Scientist: This site mixes greasy side chains with charged and polar ones across strands and loops, so a binder must displace water without stranding the groups that need it. The target is large ribosomal subunit protein bL21 from Nitrospiria, and the binder is a nanobody.

The target sequence is MYAIIENGGHQHKVSPGDTIKVQKIEAENGKEVSLDRVILVADGEHISVGDPFIKNALVKAEMLGNEKAEKALIFKKKPRKGHKKLRGHRQNYTALKITDIVIGG

The starting nanobody is EVQLVESGGGLVQAGESLRLSCAASGSIGPFIAAGWYRQPPGKQREGVAAITHMGLTFYAESVKGRFAISKANAKNTVYLQMNSLRPEDTAVYYCKVAYYSIPYWGQGTQVTVSS

Computed backbone of the complex, before any changes:
Amino acid sequence: MYAIIENGGHQHKVSPGDTIKVQKIEAENGKEVSLDRVILVADGEHISVGDPFIKNALVKAEMLGNEKAEKALIFKKKPRKGHKKLRGHRQNYTALKITDIVIGG
Amino acid sequence: EVQLVESGGGLVQAGESLRLSCAASGSIGPFIAAGWYRQPPGKQREGVAAITHMGLTFYAESVKGRFAISKANAKNTVYLQMNSLRPEDTAVYYCKVAYYSIPYWGQGTQVTVSS
């Protein structure tokens, strides 16, 4: 069983047990987060496409923590690359562990 | 106004193939996802195949390996290639295309598969 969710203009394919990275969320580690912008759910026998989101579907996730971009350590080894800096922001990501895909109908 | 026009249905023998088309009439942006649904006689409408904007495809187990969904973005068209048709595939087939603002449905095209 898996779902396609929309977050911050991006689509994510998720199943229970997956870990995804999303835009930073202010929440405590271990706290449950619900993602309600579910575009599609597929469970082998049934496929549902939303209008544009499925009204009674949620993707539940556990907050694992906020992380900086993986390339932060790599950039320290090559800091002079043409003044390659993130213009105007530091990209922080929240890691979520997908725990369940819930369909209320 | 956007309208979805379905075509390609008809009466065929078991084992034969049909290709359904769902064309959008009008200028529309990229869809979020599109799908084909079918409603067998006396039963509820069920999802058969779906494709996302990213091009990921999904199939009901009953049609996996026999049906193929695809899209032609330049033509605003979604296709369903149906191979190795069986009598239980008999249904009205509906196209659904979801955009950020509202979803659109086609009017349905009948597919009848005789033994």
């Amino acid at each position: 069983m898996y779902a396609i969710i929309e977050n911050g203009g991006h689509q994510h394919k998720v199943s229970p047990g997956d870990t995804i990275k999303v835009q930073k969320i202010e929440a405590e580690n271990g706290k449950e987060v619900s993602l309600d912008r579910v575009i599609l759910v597929a469970d082998g026998e049934h496929i549902s496409v939303g209008d544009p989101f499925i009204k009674n579907a949620l993707v539940k996730a556990e907050m694992l923590g906020n992380e900086k971009a993986e390339k932060a350590l790599i950039f320290k080894k090559k800091p002079r690359k043409g003044h390659k800096k993130l213009r105007g922001h530091r990209q922080n990501y929240t890691a979520l562990k997908i725990t369940d895909i819930v369909i209320g109908g | 106004e956007v309208q979805l026009v379905e075509s390609g249905g008809g009466l065929v023998q078991a084992g034969e193939s049909l290709r359904l088309s769902c064309a959008a009439s009008g200028s529309i942006g990229p869809f979020i996802a599109a799908g084909w649904y079918r409603q067998p006689p006396g039963k509820q409408r069920e999802g058969v195949a779906a494709i996302t904007h990213m091009g990921l495809t999904f199939y009901a187990e009953s049609v996996k390996g026999r049906f193929a969904i695809s899209k032609a973005n330049a033509k605003n068209t979604v296709y369903l290639q149906m191979n190795s048709l069986r009598p239980e595939d008999t249904a009205v087939y509906y196209c659904k295309v979801a955009y950020y603002s509202i979803p659109y449905w086609g009017q349905g095209t009948q597919v009848t598969v005789s033994s």

Colleague: All the structures and binding effects here are computed, and none is measured. Numbering runs sequentially along each chain, without an antibody scheme.

Scientist: The first step changes the binder's isoleucine 32 to phenylalanine, in CDR1. What does the isoleucine touch?

Colleague: The starting nanobody has no reliable placement on the target, so none of its contacts can be assigned. The change is predicted to diminish binding, and the placement stays uncertain.

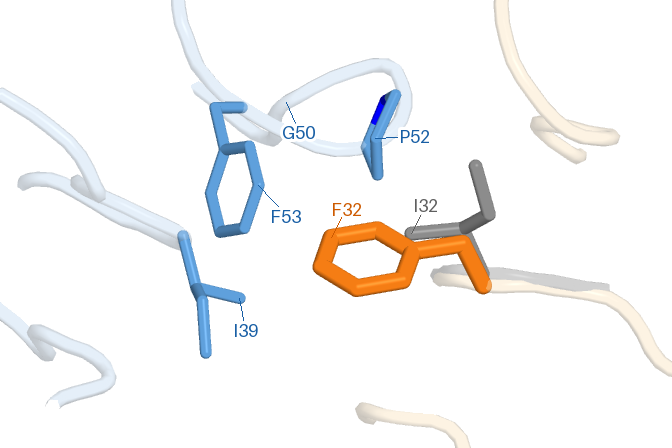
Isoleucine 32 to phenylalanine, with the old binder overlaid on the new pose, the old side chain gray, the new orange, and target Ile39, Pro52 and Phe53 blue. Only one of the repeated predictions is pictured each time, with dashes for its possible hydrogen bonds; the text counts only contacts that most of the models share.

Scientist: What about proline 103 to isoleucine, in CDR3?

Colleague: Predicted affinity is lower, with no trustworthy contacts to explain why. The starting design remains the baseline, the best so far, on which each step builds.

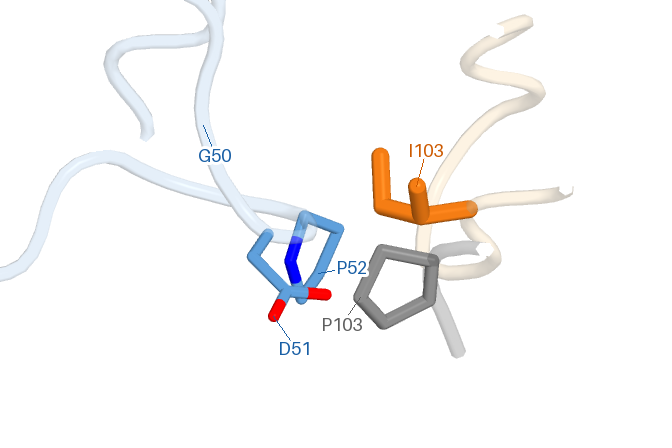
Proline 103 to isoleucine, with target Gly50, Asp51 and Pro52.

Scientist: Suppose we combine alanine 50 to valine and phenylalanine 58 to lysine in CDR2 with tyrosine 100 to phenylalanine in CDR3.

Colleague: That comes out behind in the prediction. Their effects cannot be separated.

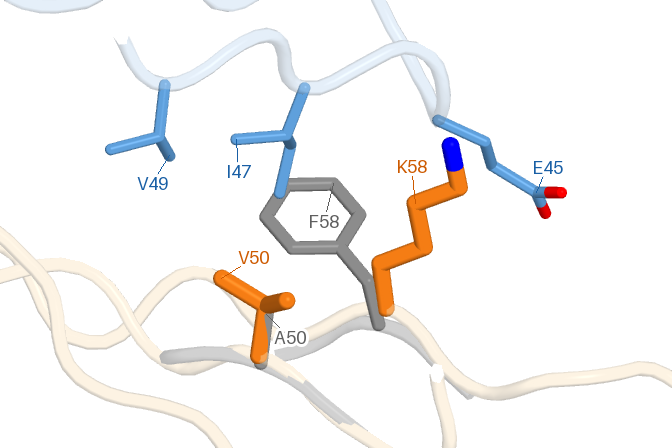
Phenylalanine 58 to lysine and alanine 50 to valine, overlaid on the new pose, with target Glu45, Ile47 and Val49.

Scientist: And tyrosine 100 to phenylalanine alone?

Colleague: Removing that hydroxyl is predicted to diminish binding, though the model is too uncertain to identify a partner for it.

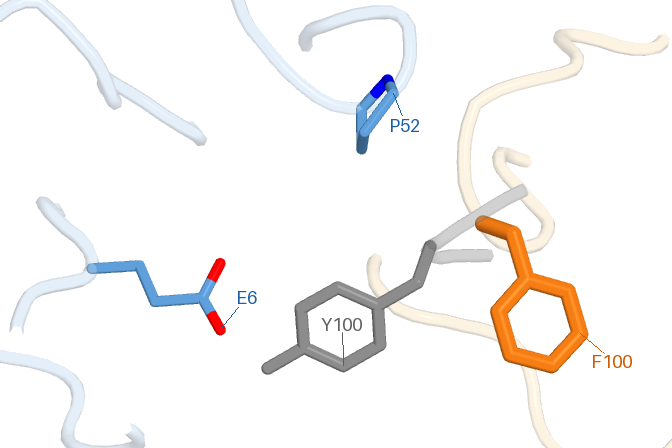
Tyrosine 100 to phenylalanine, with target Glu6 and Pro52.

Scientist: Phenylalanine 58 to tyrosine adds a hydroxyl. What follows?

Colleague: Lower predicted affinity. With this more polar ring, the nanobody still has no settled position.

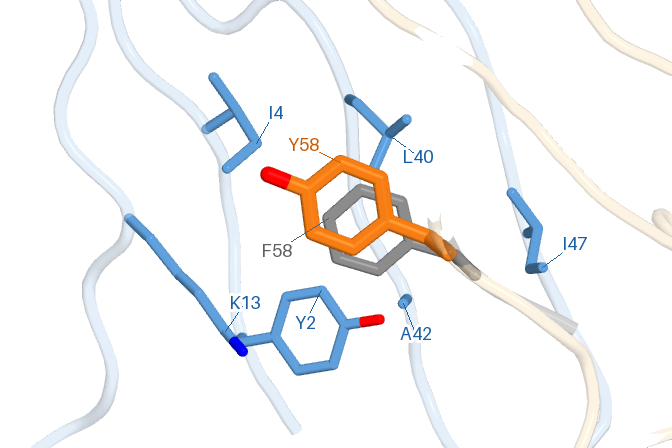
Phenylalanine 58 to tyrosine, with target Tyr2, Ile4, Leu40 and Ile47.

Scientist: How does proline 103 to arginine fare?

Colleague: It comes out behind in the prediction, and no dependable pairing emerges for the new positive charge.

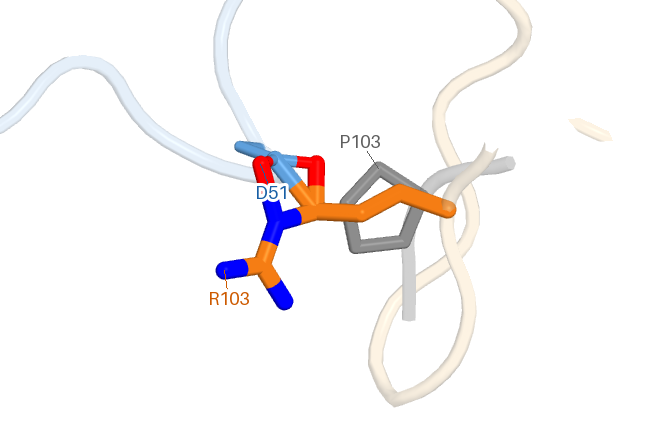
Proline 103 to arginine, with target Asp51.

Scientist: Take isoleucine 32 to leucine, threonine 52 to isoleucine and phenylalanine 58 to glutamate together.

Colleague: The set is predicted to diminish binding. The docking is unresolved, and no single change can be blamed.

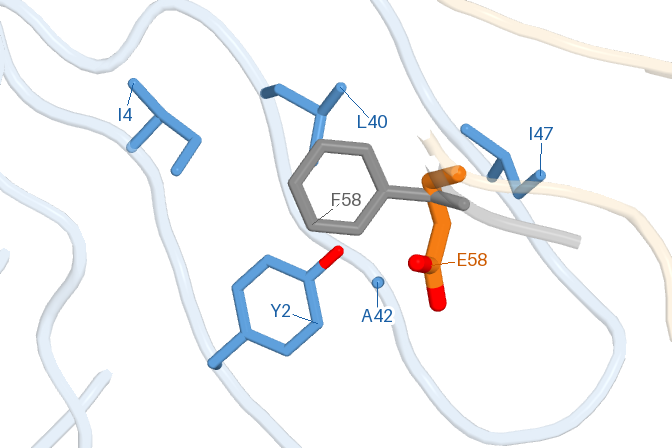
Phenylalanine 58 to glutamate, with target Tyr2, Ile4, Leu40 and Ile47.

Scientist: What of alanine 34 to phenylalanine, alanine 50 to methionine and proline 103 to arginine?

Colleague: Predicted affinity is lower. All add bulk, but crowding is only a guess without a credible complex.

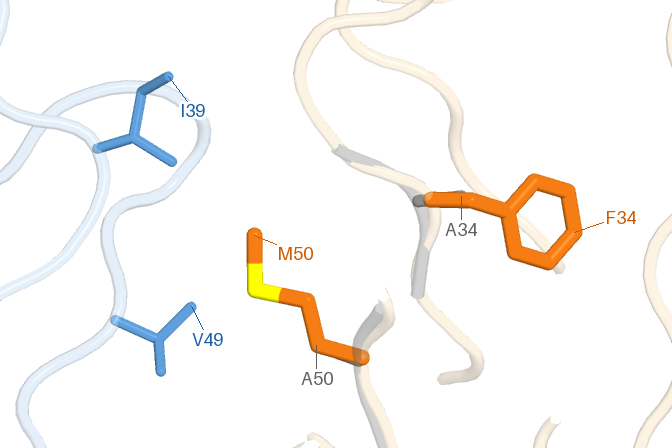
Alanine 50 to methionine and alanine 34 to phenylalanine, overlaid on the new pose, with target Ile39 and Val49.

Scientist: And proline 103 to methionine, which is flexible and uncharged?

Colleague: It falls behind the baseline in the prediction, again without a structural explanation.

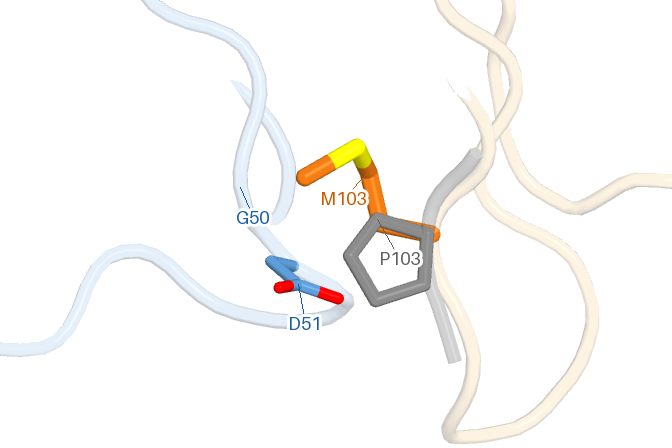
Proline 103 to methionine, with target Gly50 and Asp51.

Scientist: Elsewhere in CDR3, what does tyrosine 99 to isoleucine do?

Colleague: Trading the ring for a branched chain is predicted to diminish binding. How the proteins meet remains unclear.

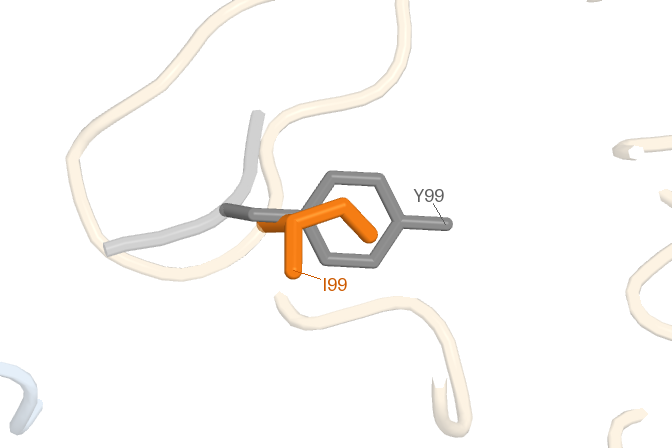
Tyrosine 99 to isoleucine, overlaid on the new pose, with no target residue close enough to draw.

Scientist: How about leucine 56 to isoleucine, in CDR2?

Colleague: Predicted affinity is about the same. Moving the branch leaves the placement unresolved, and the baseline keeps leucine.

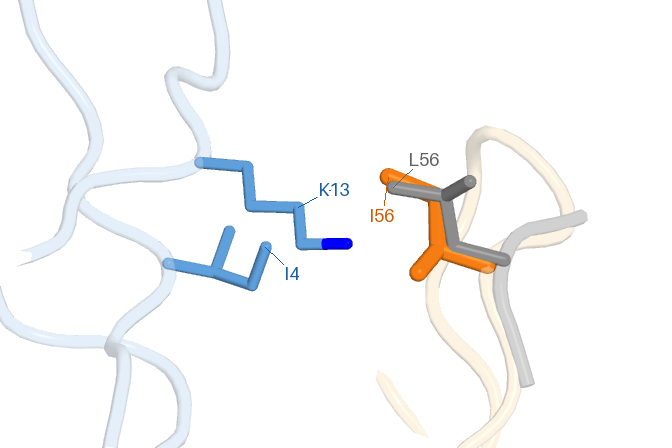
Leucine 56 to isoleucine, with target Ile4 and Lys13.

Scientist: And isoleucine 32 to valine, one carbon smaller?

Colleague: The prediction is roughly level, with the docking still doubtful, so valine is not carried forward.

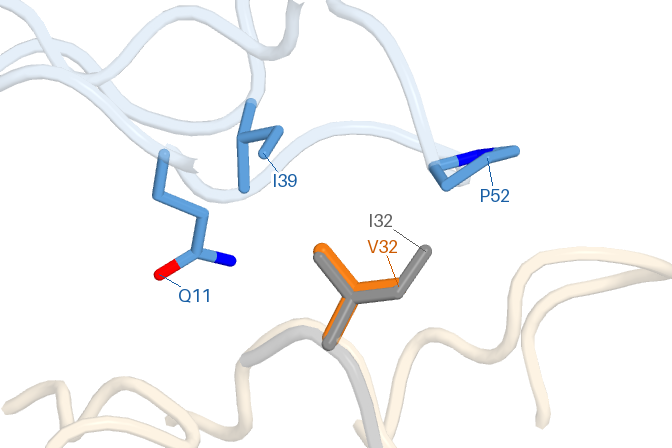
Isoleucine 32 to valine, with target Gln11, Ile39 and Pro52.

Scientist: Next come methionine 54 to phenylalanine, tyrosine 99 to histidine and tyrosine 100 to phenylalanine.

Colleague: Together they leave predicted binding essentially unchanged. Their effects might offset one another, but no reliable contacts show this. The baseline stands.

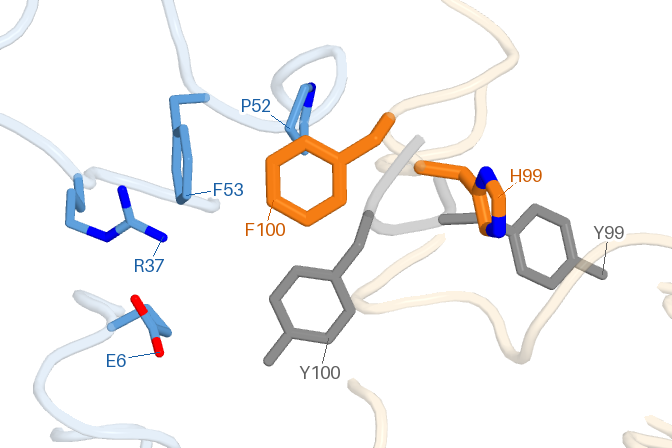
Tyrosine 100 to phenylalanine and tyrosine 99 to histidine, with target Glu6, Arg37, Pro52 and Phe53.

Scientist: What about phenylalanine 58 to isoleucine?

Colleague: The ring has no assignable contacts. With isoleucine, the modelled interface improves greatly, and this becomes the baseline. The nanobody now has a defined position, with its Ile58 nestled against target Tyr2, Ile4, Leu40, Ala42 and Ile47.

Those strand residues form a hydrophobic patch, where burying a nonpolar side chain releases water. Phenylalanine is hydrophobic too, so shape probably makes the difference: a compact branched chain may fit where a broad ring cannot. That agrees with tyrosine's result. Lysine and glutamate should also suit the patch poorly, though neither appears as a lone change.

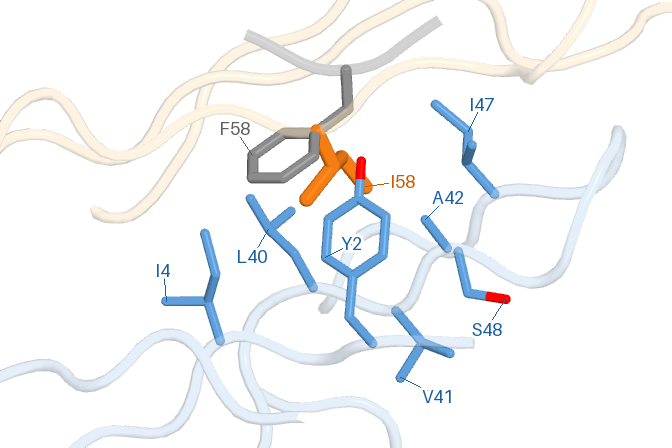
Phenylalanine 58 to isoleucine, with target Tyr2, Ile4, Leu40, Ala42 and Ile47.

Scientist: From that baseline, what does proline 103 to serine do?

Colleague: The proline rests against target Asp51, and replacing it leaves predicted affinity about level. Serine hydrogen bonds to that aspartate. Binder Tyr37 also gains a hydrogen bond to the backbone of target Val49, binder Lys96 meets that valine, and binder Tyr100 hydrogen bonds to target Glu6. These bonds may merely repay the cost of taking polar groups out of water. Proline stays.

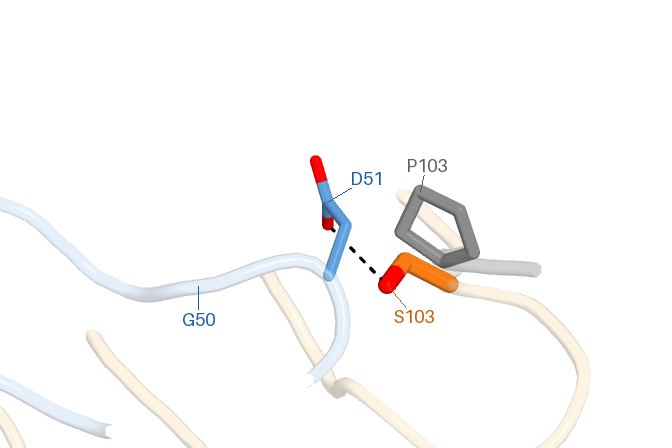
Proline 103 to serine, with target Gly50 and Asp51.

Scientist: And alanine 98 to leucine, in CDR3?

Colleague: The alanine just grazes target Gly50 and Asp51. With leucine the modelled interface deteriorates, so the change is dropped. Leucine only brushes target Val49 and Gly50, while binder Ile32 loses its packing with target Ile39, and binder Tyr37 with target Val49. A close approach of like charges, binder Glu46 and target Glu45, also disappears. Leucine may be too long to settle against this loop.

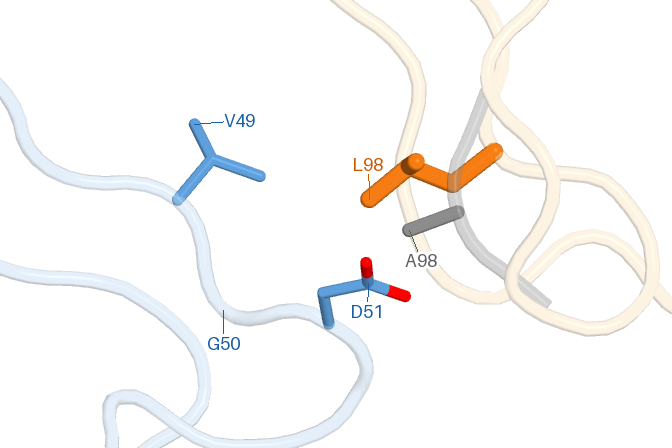
Alanine 98 to leucine, with target Val49, Gly50 and Asp51.

Scientist: Consider isoleucine 51 to phenylalanine, tyrosine 99 to phenylalanine and tyrosine 100 to arginine.

Colleague: Binder Ile51 lightly touches target Leu40, binder Tyr99 skims target Asp51 and Pro52, and binder Tyr100 lies against that proline. Predicted affinity is far lower after the changes, and the baseline holds.

The new Phe51 still only skims target Leu40, while binder Phe99 and Arg100 keep no lasting contact. Binder Thr52 gains packing with target Ile39, binder Ala98 with target Asp51, and the two glutamates separate, but this does not compensate. Aromatic rings stack well on proline, so losing the ring at position 100 is a plausible cause, though this step does not isolate it.

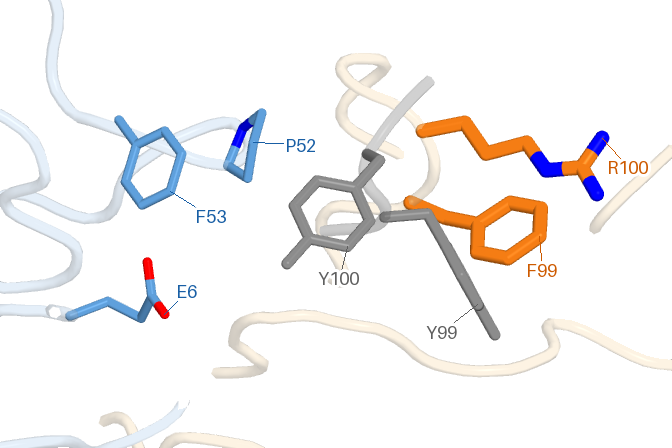
Tyrosine 100 to arginine and tyrosine 99 to phenylalanine, with target Glu6, Pro52 and Phe53.

Scientist: What about alanine 98 to valine?

Colleague: Again we begin with alanine's faint contact with target Gly50 and Asp51. Valine is predicted to boost binding and joins the baseline. It presses against target Asp51, and binder Ile58 extends its packing to target Val41.

As with leucine, binder Ile32 and Tyr37 lose their packing with target Ile39 and Val49 respectively, and the glutamates part, so those shifts cannot explain the opposite outcomes. More likely, valine's short branches fill a gap that alanine leaves open and leucine fits poorly.

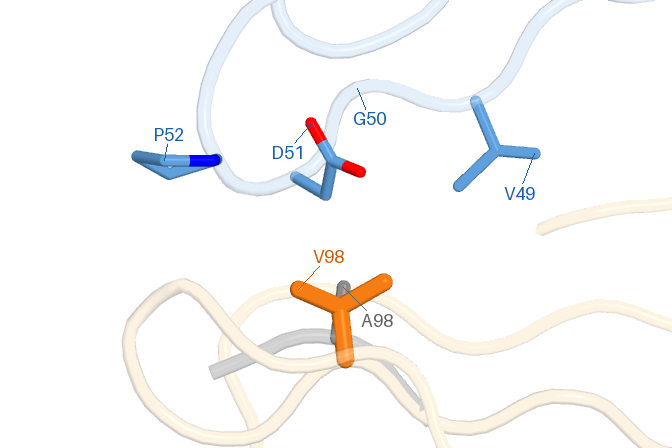
Alanine 98 to valine, with target Val49, Gly50, Asp51 and Pro52.

Scientist: Now take isoleucine 28 to glycine, isoleucine 32 to phenylalanine and isoleucine 102 to arginine.

Colleague: Binder Ile32 leans on target Pro52, while the other two make no persistent contact. The combination comes out ahead in the prediction and is kept. Binder Phe32 spans target Ile39, Pro52 and Phe53, whereas the new Gly28 and Arg102 still lack steady partners. Binder Thr52 gains packing with target Ile39, and target Asp51 gains a salt bridge from binder Lys96 and packing from binder Pro103.

The ring plausibly covers more nonpolar surface, but it cannot take sole credit. Alone, it lowers the starting design's predicted affinity, so any benefit may depend on binder Ile58, Val98 or the accompanying changes.

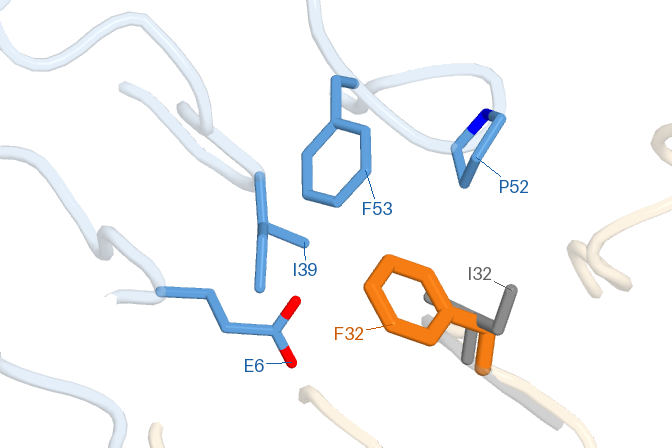
Isoleucine 32 to phenylalanine, with target Glu6, Ile39, Pro52 and Phe53.

Scientist: Which design is best overall?

Colleague: That one, carrying Gly28, Phe32, Ile58, Val98 and Arg102. It comes out far ahead of the start in the prediction, with a confidently modelled interface.

Its sequence is EVQLVESGGGLVQAGESLRLSCAASGSGGPFFAAGWYRQPPGKQREGVAAITHMGLTIYAESVKGRFAISKANAKNTVYLQMNSLRPEDTAVYYCKVVYYSRPYWGQGTQVTVSS

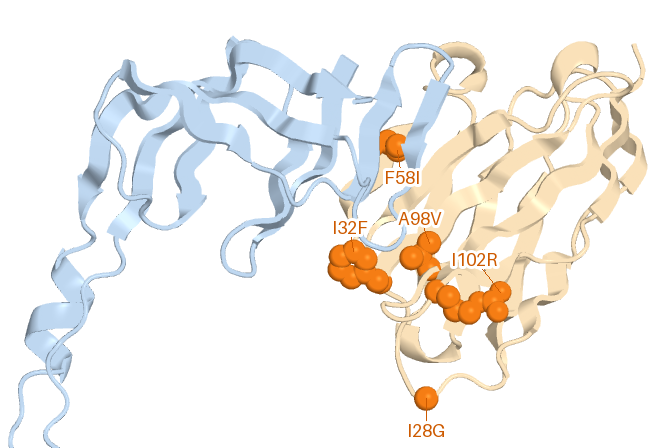
The whole final complex, with the target pale blue, the binder pale orange and side chains that differ from the start as orange spheres.

Scientist: So what does this target want from a binder?

Colleague: Above all, the predictions favor a branched aliphatic side chain, isoleucine, at binder position 58, against the target's hydrophobic strands. Binder Ala50, Thr52, Met54 and Leu56 extend the packing, with the threonine hydrogen bonding to target Gln11. Hydrogen bonds involving backbone link binder Thr57, Tyr59, Glu61 and Ser62 to target Lys13, Tyr2, Gly44 and Glu45 respectively.

With that anchor present, they favor aromatic rings at binder positions 32 and 100 around target Pro52, and a compact valine at 98 and a positive lysine at 96 beside target Asp51. They argue against rings at 58 and leucine at 98, and more tentatively against charge at 58 or arginine at 100. Extra hydrogen bonds alone need not raise predicted affinity, and the clearest gains come from matching side-chain shape to the surface.